# Designing a minibinder for an AlpA family regulator

A phenylalanine stands out from a long, oily helix in our target, an AlpA family transcriptional regulator from Desulfofustis. Facing it is a three-helix minibinder of 71 residues. Nothing here has been assayed: the structures and all changes in binding are computed.

Target: MPMDNTIVPEHLQSLFNEAIEVLHEKLITTVREELATNTGDRLKDKEQAAAYLGIRPCTLSKWITEGTAPKYSKLGSRVLFKQEWLDHFVEQHAVDNLTAPDGQVNHHEKGA

Starting binder: SNYEEKLRRRNVKKIRALSKSFFEAAELLSSKKLRRIASELQNMADKLEKEFSPKSVLKVIRRIRRIAKSV

Here is the predicted structure of the unmutated complex.
Amino acid sequence: MPMDNTIVPEHLQSLFNEAIEVLHEKLITTVREELATNTGDRLKDKEQAAAYLGIRPCTLSKWITEGTAPKYSKLGSRVLFKQEWLDHFVEQHAVDNLTAPDGQVNHHEKGA
Amino acid sequence: SNYEEKLRRRNVKKIRALSKSFFEAAELLSSKKLRRIASELQNMADKLEKEFSPKSVLKVIRRIRRIAKSV
Repeated sequence: MPMDNTIVPEHLQSLFNEAIEVLHEKLITTVREELATNTGDRLKDKEQAAAYLGIRPCTLSKWITEGTAPKYSKLGSRVLFKQEWLDHFVEQHAVDNLTAPDGQVNHHEKGA
Repeated sequence: SNYEEKLRRRNVKKIRALSKSFFEAAELLSSKKLRRIASELQNMADKLEKEFSPKSVLKVIRRIRRIAKSV
């Protein structure tokens, strides 16, 4: 018997799927509301993150594709960066003249 | 049976994917509440993987609906 002990009725499966979708939509709404109240200090989208890093958004997109971008979270179709992930990335790629044996400078400085 | 096993795997996968989304959001927003929910969803997936029946599915439905009210 499908309702006895082993087979999940189609109606019950439909309720399960609906419950999953409702909870997922509530999560997305919660994140959207939090982003709406955020002034960009803690969370950045791709455009804001690129501006923070001093690069174009297309460059950041390229890094994401290559696997060399800062840590990010993909929620639905959106790419989001936590501020501390961006700061960690900058620290990892910092050039320190005091520790560089050949006098390297910040890579944003071309020596022109 | 193959049908029951396939349905179990599909449903468990859906719960685990939802849990992963909650973990991602929890990390993004630094939310203890969302992290706790993510953990609860993972526990539900573990239980459903071990015992799959109309009763266990109904129990999961009720728990998810309760969580949805708290979010």

That phenylalanine is the target's Phe16. The site runs from the target's N-terminal loop, along the helix bearing Phe16, Leu23 and Leu27, to a patch around Lys71, Lys82 and Trp85. Each variant is built on the best design so far, which we call the baseline.

## The long helix and the N-terminal loop

We begin with K14R+I67Q. Binder Lys14 hydrogen-bonds to target Asn17, and binder Ile67 rests on target Leu23. The prediction is parity in affinity. Arginine keeps the hydrogen bond and adds a salt bridge to target Glu21, while glutamine still meets Leu23. Perhaps an exposed ion pair is worth little in water. The baseline stays.

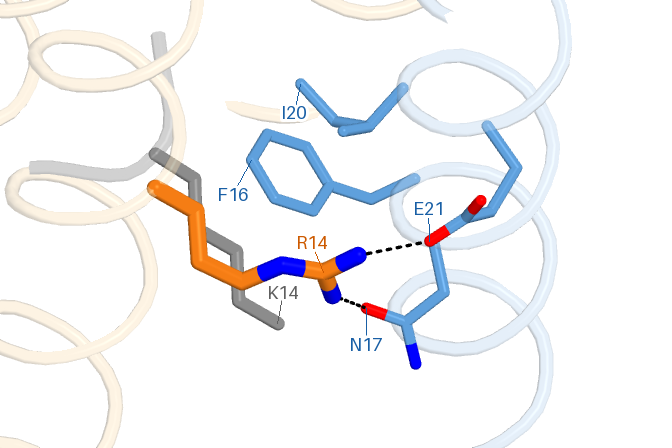
K14R near target Asn17 and Glu21, with the old side chain gray, the new one orange and target residues blue. Dashes in these pictures mark polar contacts in a single prediction; the text counts only contacts that most of the models share.

Next is E4L+L18F+S30R+V71W. In the binder, Glu4 touches target Ile7, Leu18 lies on target Ile20, Leu23 and His24, Ser30 hydrogen-bonds to target Lys82, and Val71 meets target Lys26. This leaves an equally good binder by prediction, so we pass it over. The tryptophan spreads across target Leu23, Lys26 and Leu27 and hydrogen-bonds to Thr30. Binder Phe18 keeps the old partners, and Leu4 shifts to target Thr6. But the Lys82 bond goes, as does binder Glu27's salt bridge to target Lys71, so gains and losses may cancel.

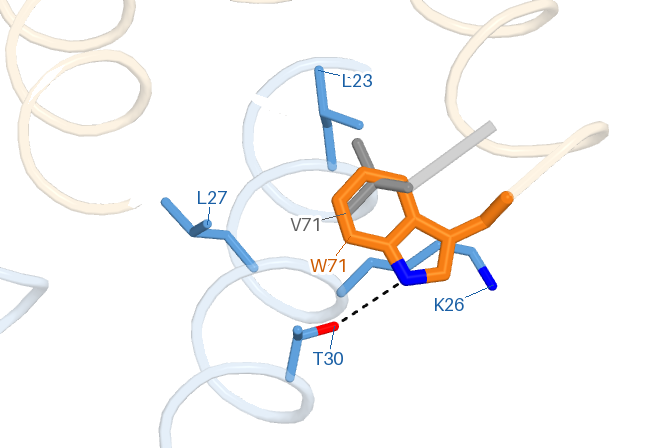
V71W beside target Leu23, Lys26, Leu27 and Thr30.

In E4Q+L58S, we replace binder Glu4, on target Ile7, and binder Leu58, on target Leu12. The variant is predicted to perform on par with the baseline, which stands. Glutamine adds packing on target Val8 and a hydrogen bond to its backbone, while the small serine hardly reaches Leu12. Either these offset each other or neither matters much.

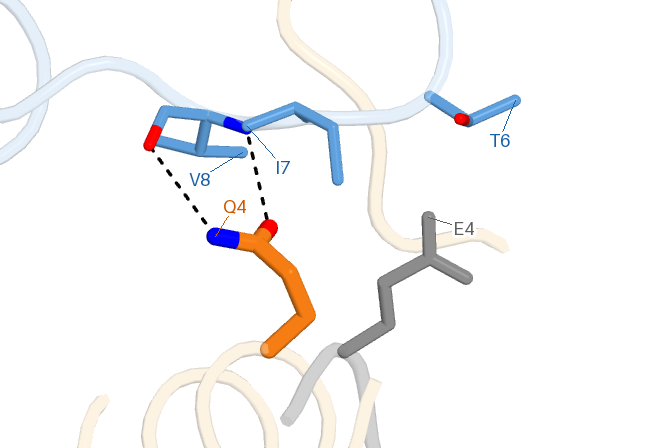
E4Q with target Thr6, Ile7 and Val8.

E4Q+I67L pairs the same Glu4 substitution with a change to the binder isoleucine on target Leu23. Predicted affinity is neither gained nor lost. Glutamine again bonds to the target's Val8 backbone, and leucine covers Leu23, though binder Ser30 lets go of target Lys82. The new hydrogen bond seems insufficient here, and we keep neither substitution.

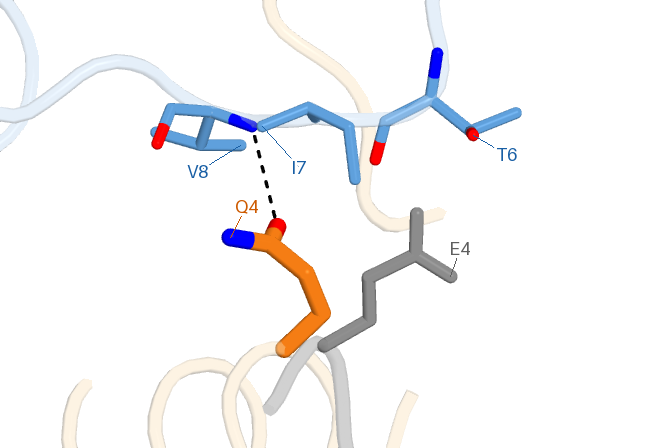
E4Q against the target loop from Thr6 to Val8.

## Around Trp85 and back along the helix

Now consider E24A+E27W. Binder Glu24 hydrogen-bonds to target Ser73. Binder Glu27 forms a salt bridge with target Lys71, makes a backbone hydrogen bond with Lys82 and leans on Trp85. Predicted affinity rises, and this becomes the baseline. Alanine only grazes target Ser73 and Leu75, tryptophan keeps just the Trp85 contact, and binder Glu4 now bonds to the target's Val8 backbone. Shedding a charge near a greasy patch may help, but we cannot separate the two substitutions.

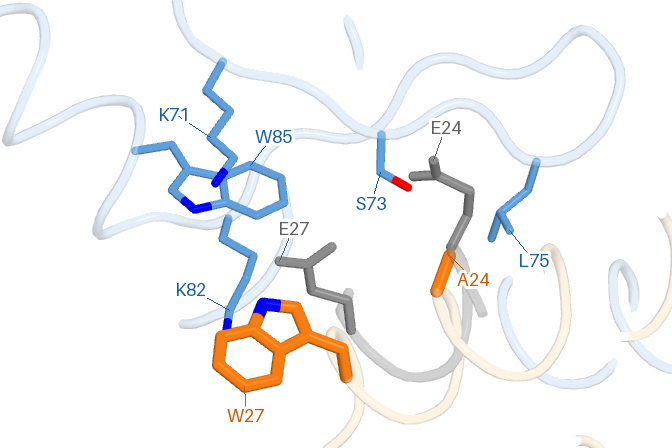
E24A+E27W among target Lys71, Ser73, Leu75, Lys82 and Trp85.

On that baseline we try E4Q+I15A+W27E+S30D. The binder's Glu4 holds target Ile7 and Val8, its Ile15 touches target Phe16, its Trp27 sits on target Trp85, and its Ser30 brushes target Arg42. The result is a predicted gain, and we carry all four forward along with Ala24.

Binder Glu27 recovers its bonds to target Lys71 and Lys82, and Asp30 adds a salt bridge to Lys82. Binder Gln4 packs on target Ile7 and Val8, keeping the backbone bond. Ala15 withdraws from target Phe16, which binder Leu48 now reaches. Matching lysines with acids is a plausible benefit, though the credit belongs to the set.

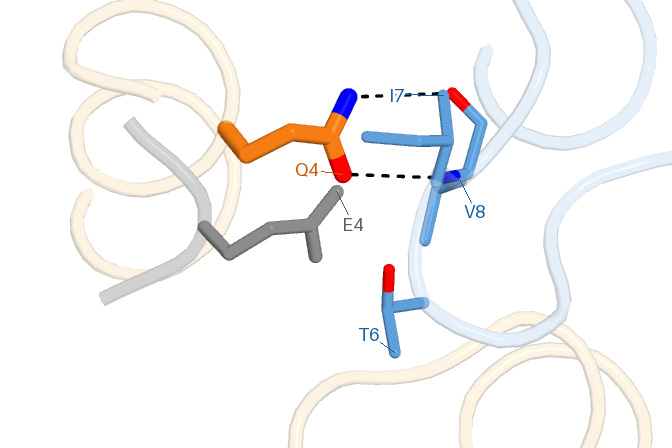
E4Q alongside target Thr6, Ile7 and Val8.

F22R+L41F takes us to the middle, where binder Phe22 covers target Leu23 and Leu27, and binder Leu41 meets Leu23. It leaves a weaker binder in the prediction, and we drop it. Arginine reaches only Leu27. The new phenylalanine touches both leucines, but binder Leu18, Ala25 and Leu34 lose their usual hold on one or the other. A charge amid these oily side chains is probably costly, and the added bulk may displace neighbors.

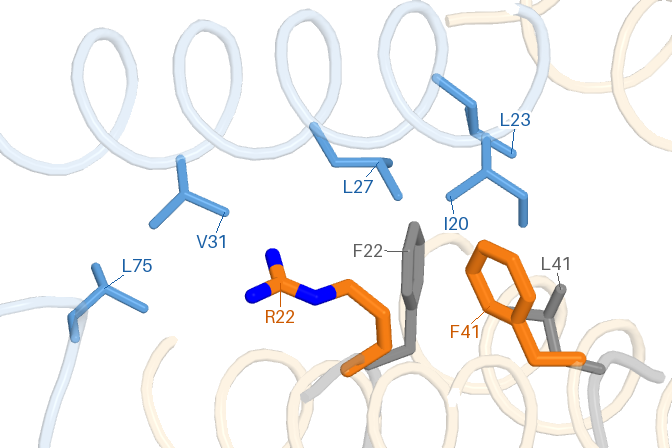
F22R+L41F near target Ile20, Leu23 and Leu27.

With L18R+L58I, we alter the binder leucine on target Ile20, Leu23 and His24, and the one on target Leu12. The variant is expected to perform on par with the baseline and is not kept. Arginine gives up Leu23 but still lies along Ile20 and His24, and isoleucine keeps Leu12. Position 18 may be open enough for the charged tip to reach water.

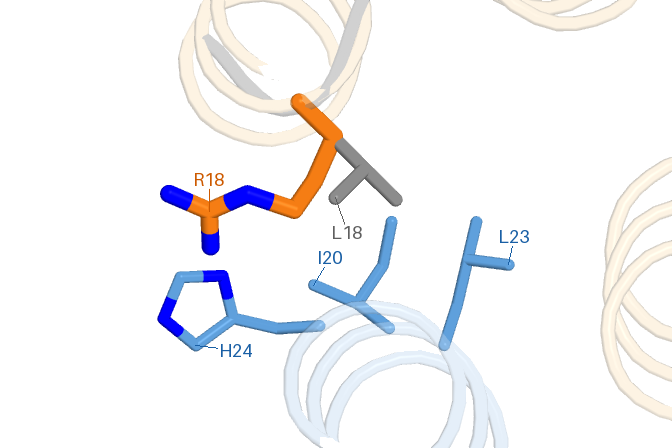
L18R with target Ile20, Leu23 and His24.

## The start of the binder's third helix

In R10E+P54A, binder Arg10 has no lasting partner on the target, while binder Pro54 nestles against target Asn5 through Val8. Computed affinity is neither gained nor lost, so the baseline holds. Glu10 finds no partner either. Alanine trades the proline's packing for a hydrogen bond between its backbone and that of target Asn5, which may compensate.

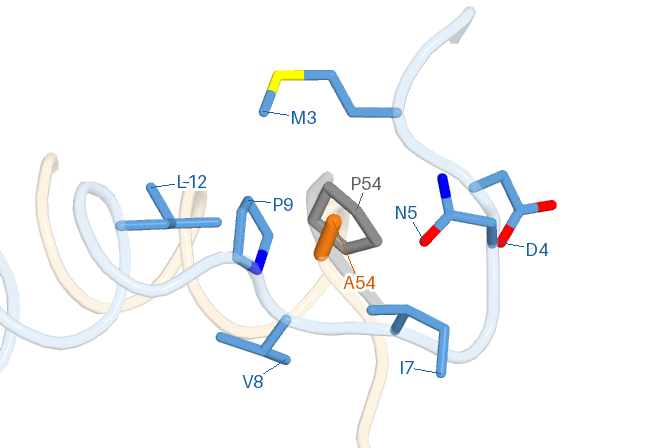
P54A beside target Asn5, Ile7 and Val8.

P54A+K55R removes that same proline from the target's loop and changes binder Lys55, which has no steady target contact. Predicted affinity stays level, and nothing is adopted. Alanine repeats its backbone bond with target Asn5, and arginine stays unengaged. Unlike proline, alanine has a backbone NH available for bonding.

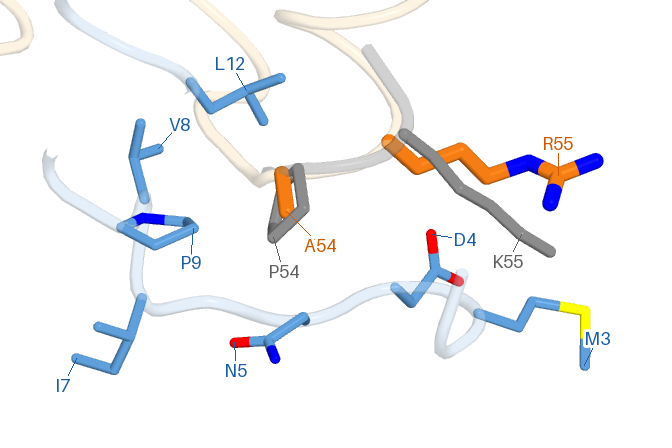
P54A+K55R near the target's Asn5, Ile7 and Val8.

E51H+P54A combines the proline substitution with one at binder Glu51, also without a steady partner. We get predicted parity and keep the baseline. Histidine makes no lasting contact, while alanine both bonds to and packs on target Asn5. The proline's broad contact with the loop appears dispensable.

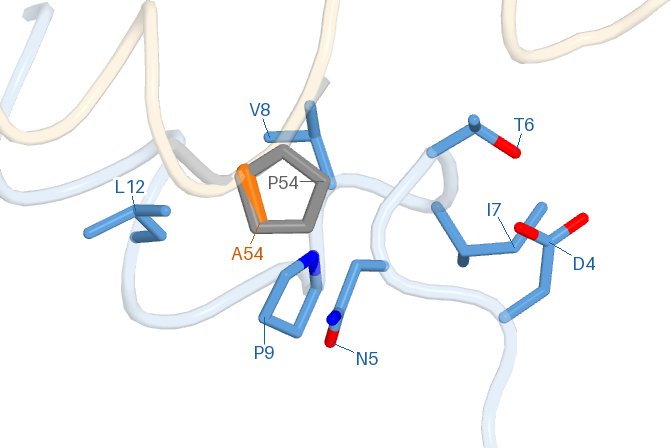
P54A facing target Asp4 through Pro9.

## Across the face of the helix

Take L7M+L29M+L48K+V71E. The binder's Leu7, Leu29, Leu48 and Val71 rest on target Gln13, Glu34, Phe16 and Lys26, respectively. This leaves a far weaker binder by prediction, and we discard it. Binder Met7 keeps Gln13, and Met29 extends to target Thr30 and Val31. But Lys48 abandons Phe16, Glu71 scarcely reaches Lys26, and binder Phe52 and Val57 slip off target Val8. A likely culprit is the lysine, whose charge could unsettle the hydrophobic cluster around Phe16, although it is not tested alone.

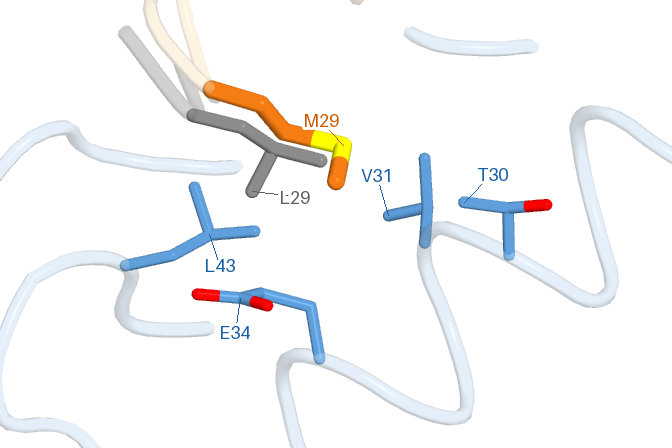
L29M beside target Thr30, Val31, Glu34 and Leu43.

Then comes A25W+L29Y+D30E+P54Q. Binder Ala25 touches target Leu27, Leu29 meets target Glu34, Asp30 pairs with target Lys82, and Pro54 sits on the target's loop. The variant is predicted to perform worse than the baseline and is set aside. Yet tryptophan adds target Leu75 and Leu80, tyrosine adds target Leu43, and glutamate keeps the salt bridge. Glutamine bonds to the target's Ile7 backbone and packs on Pro9 and Leu12. These contacts do not explain the loss, though crowding by the large rings is possible.

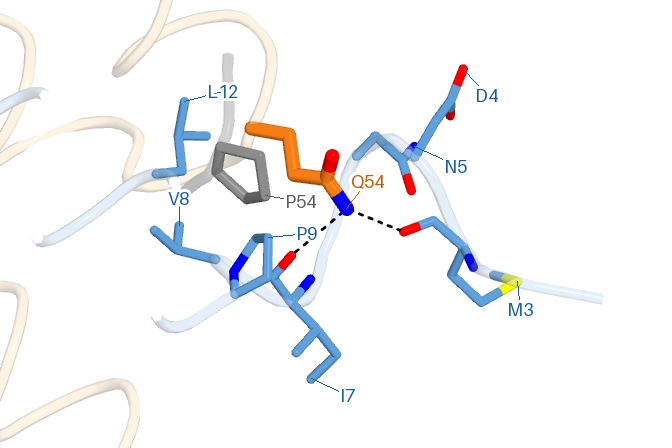
P54Q with target Ile7, Val8, Pro9 and Leu12.

Q4E+A15I+E27D+D30S restores three starting residues and shortens an acid. Binder Gln4 holds target Ile7 and Val8, Ala15 skims target Ile20, and Glu27 and Asp30 pair with target Lys71 and Lys82. Predicted affinity is lost relative to the baseline, which we retain. Binder Asp27 keeps its backbone bond and Trp85 contact but no longer bridges to Lys71, presumably because it is too short. Ser30 offers Lys82 only a hydrogen bond, and Glu4 loses Val8. Binder Ile15 returns to target Phe16 as Leu48 leaves it. Losing the salt bridges is one reasonable explanation.

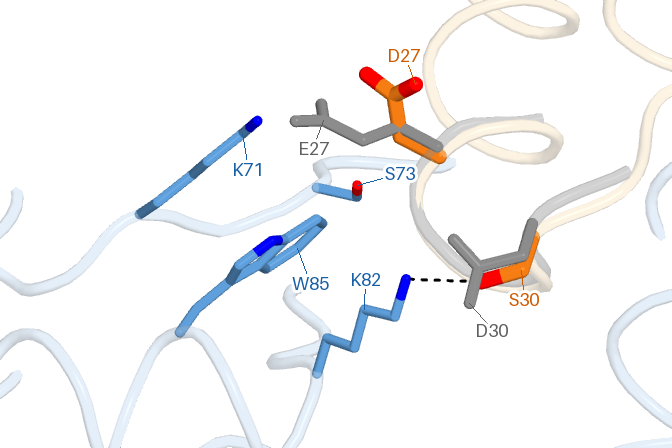
E27D+D30S among target Lys71, Ser73, Lys82 and Trp85.

L18F+F22M+L48M+V60I keeps every side chain hydrophobic. Binder Leu18 and Phe22 share target Leu23, with Phe22 also on Leu27, while binder Leu48 and Val60 flank target Phe16. Predicted affinity falls sharply, and the baseline stands. Binder Phe18, Met48 and Ile60 keep their partners, but Met22 misses Leu23. Binder Leu41 also loses Leu23, and Val57 loses Phe16. Since L18F was tolerated in an earlier combination, suspicion falls more on the others, particularly the loss of the ring at 22. Shape seems to matter as well as greasiness.

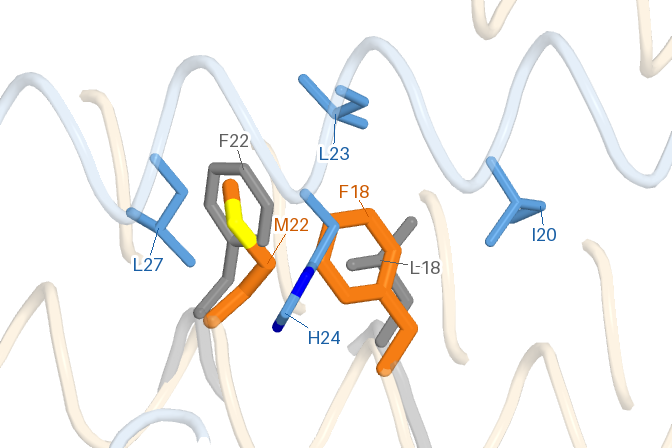
L18F+F22M against target Ile20, Leu23, His24 and Leu27.

In S21L+L41S+L48A+F52R, binder Ser21 lies loosely near target His24, Leu27 and Leu75. Binder Leu41, Leu48 and Phe52 touch target Leu23, Phe16 and Val8, respectively. The variant gives a predicted loss and is not kept. Leucine settles on Leu75 and alanine still meets Phe16, but serine and arginine retain only glancing contacts. Binder Gln4 also releases Val8. The new packing probably cannot repay what is stripped away elsewhere.

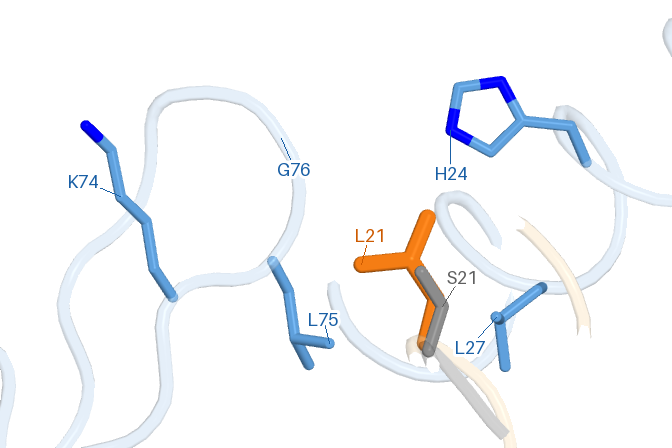
S21L near target His24, Leu27 and Leu75.

K55R+I61V changes the unengaged binder Lys55 and binder Ile61, which spans target Leu12, Leu15 and Phe16. It leaves an equally good binder by prediction, so the baseline remains. Arginine has no steady partner, and valine gives up Leu12 while keeping Leu15 and Phe16. Binder Val57 and Leu58 still cover Leu12, which may be why the trimming is tolerated.

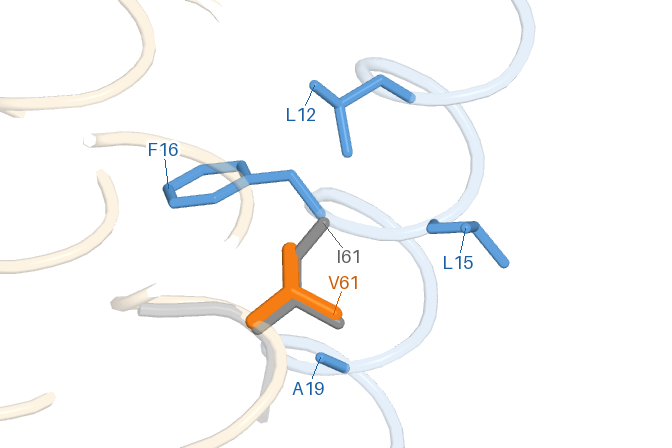
I61V with target Leu12, Leu15, Phe16 and Ala19.

## What this target wants

The best design carries E4Q+I15A+E24A+S30D. It is predicted to bind better than the starting design, with a confidently modelled interface.

Final binder: SNYQEKLRRRNVKKARALSKSFFAAAELLDSKKLRRIASELQNMADKLEKEFSPKSVLKVIRRIRRIAKSV

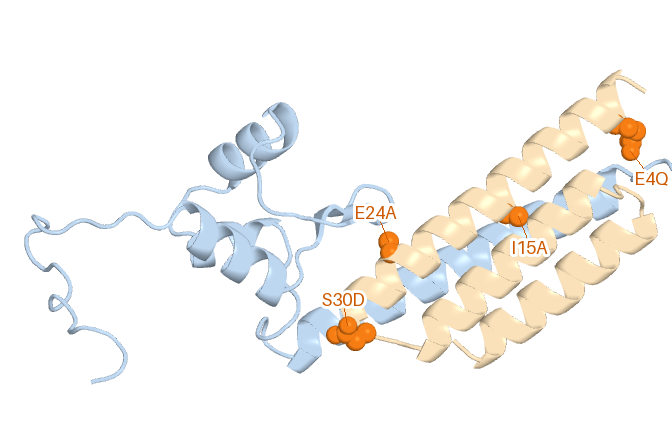
The whole final complex, with the target pale blue, the binder pale orange and side chains that differ from the start as orange spheres.

The predictions favor a closely fitted hydrophobic face along the target's helix. Binder Leu48, Val57, Val60 and Ile61 surround target Phe16, while binder Phe22, Leu41 and Ile64 cover target Leu23. Keep the ring at 22 and the leucines at 41 and 48: every variant that changes one has lower predicted affinity, although always alongside other substitutions.

Near target Trp85, the predictions favor binder Leu28 for packing, a small residue at 24, and acids for the target's lysines, with glutamate at 27 and aspartate at 30. At the other end, binder Gln4 suits the target's Val8 backbone, though it brings no clear gain without the later substitutions. Binder positions 10, 14, 18, 51, 55, 58 and 67 look more forgiving, as do alanine at 54 and valine at 61.

The predictions argue against charges at binder positions 22 and 48, against stripping hydrophobic side chains from the central face, and against adding large rings merely to touch more of the target.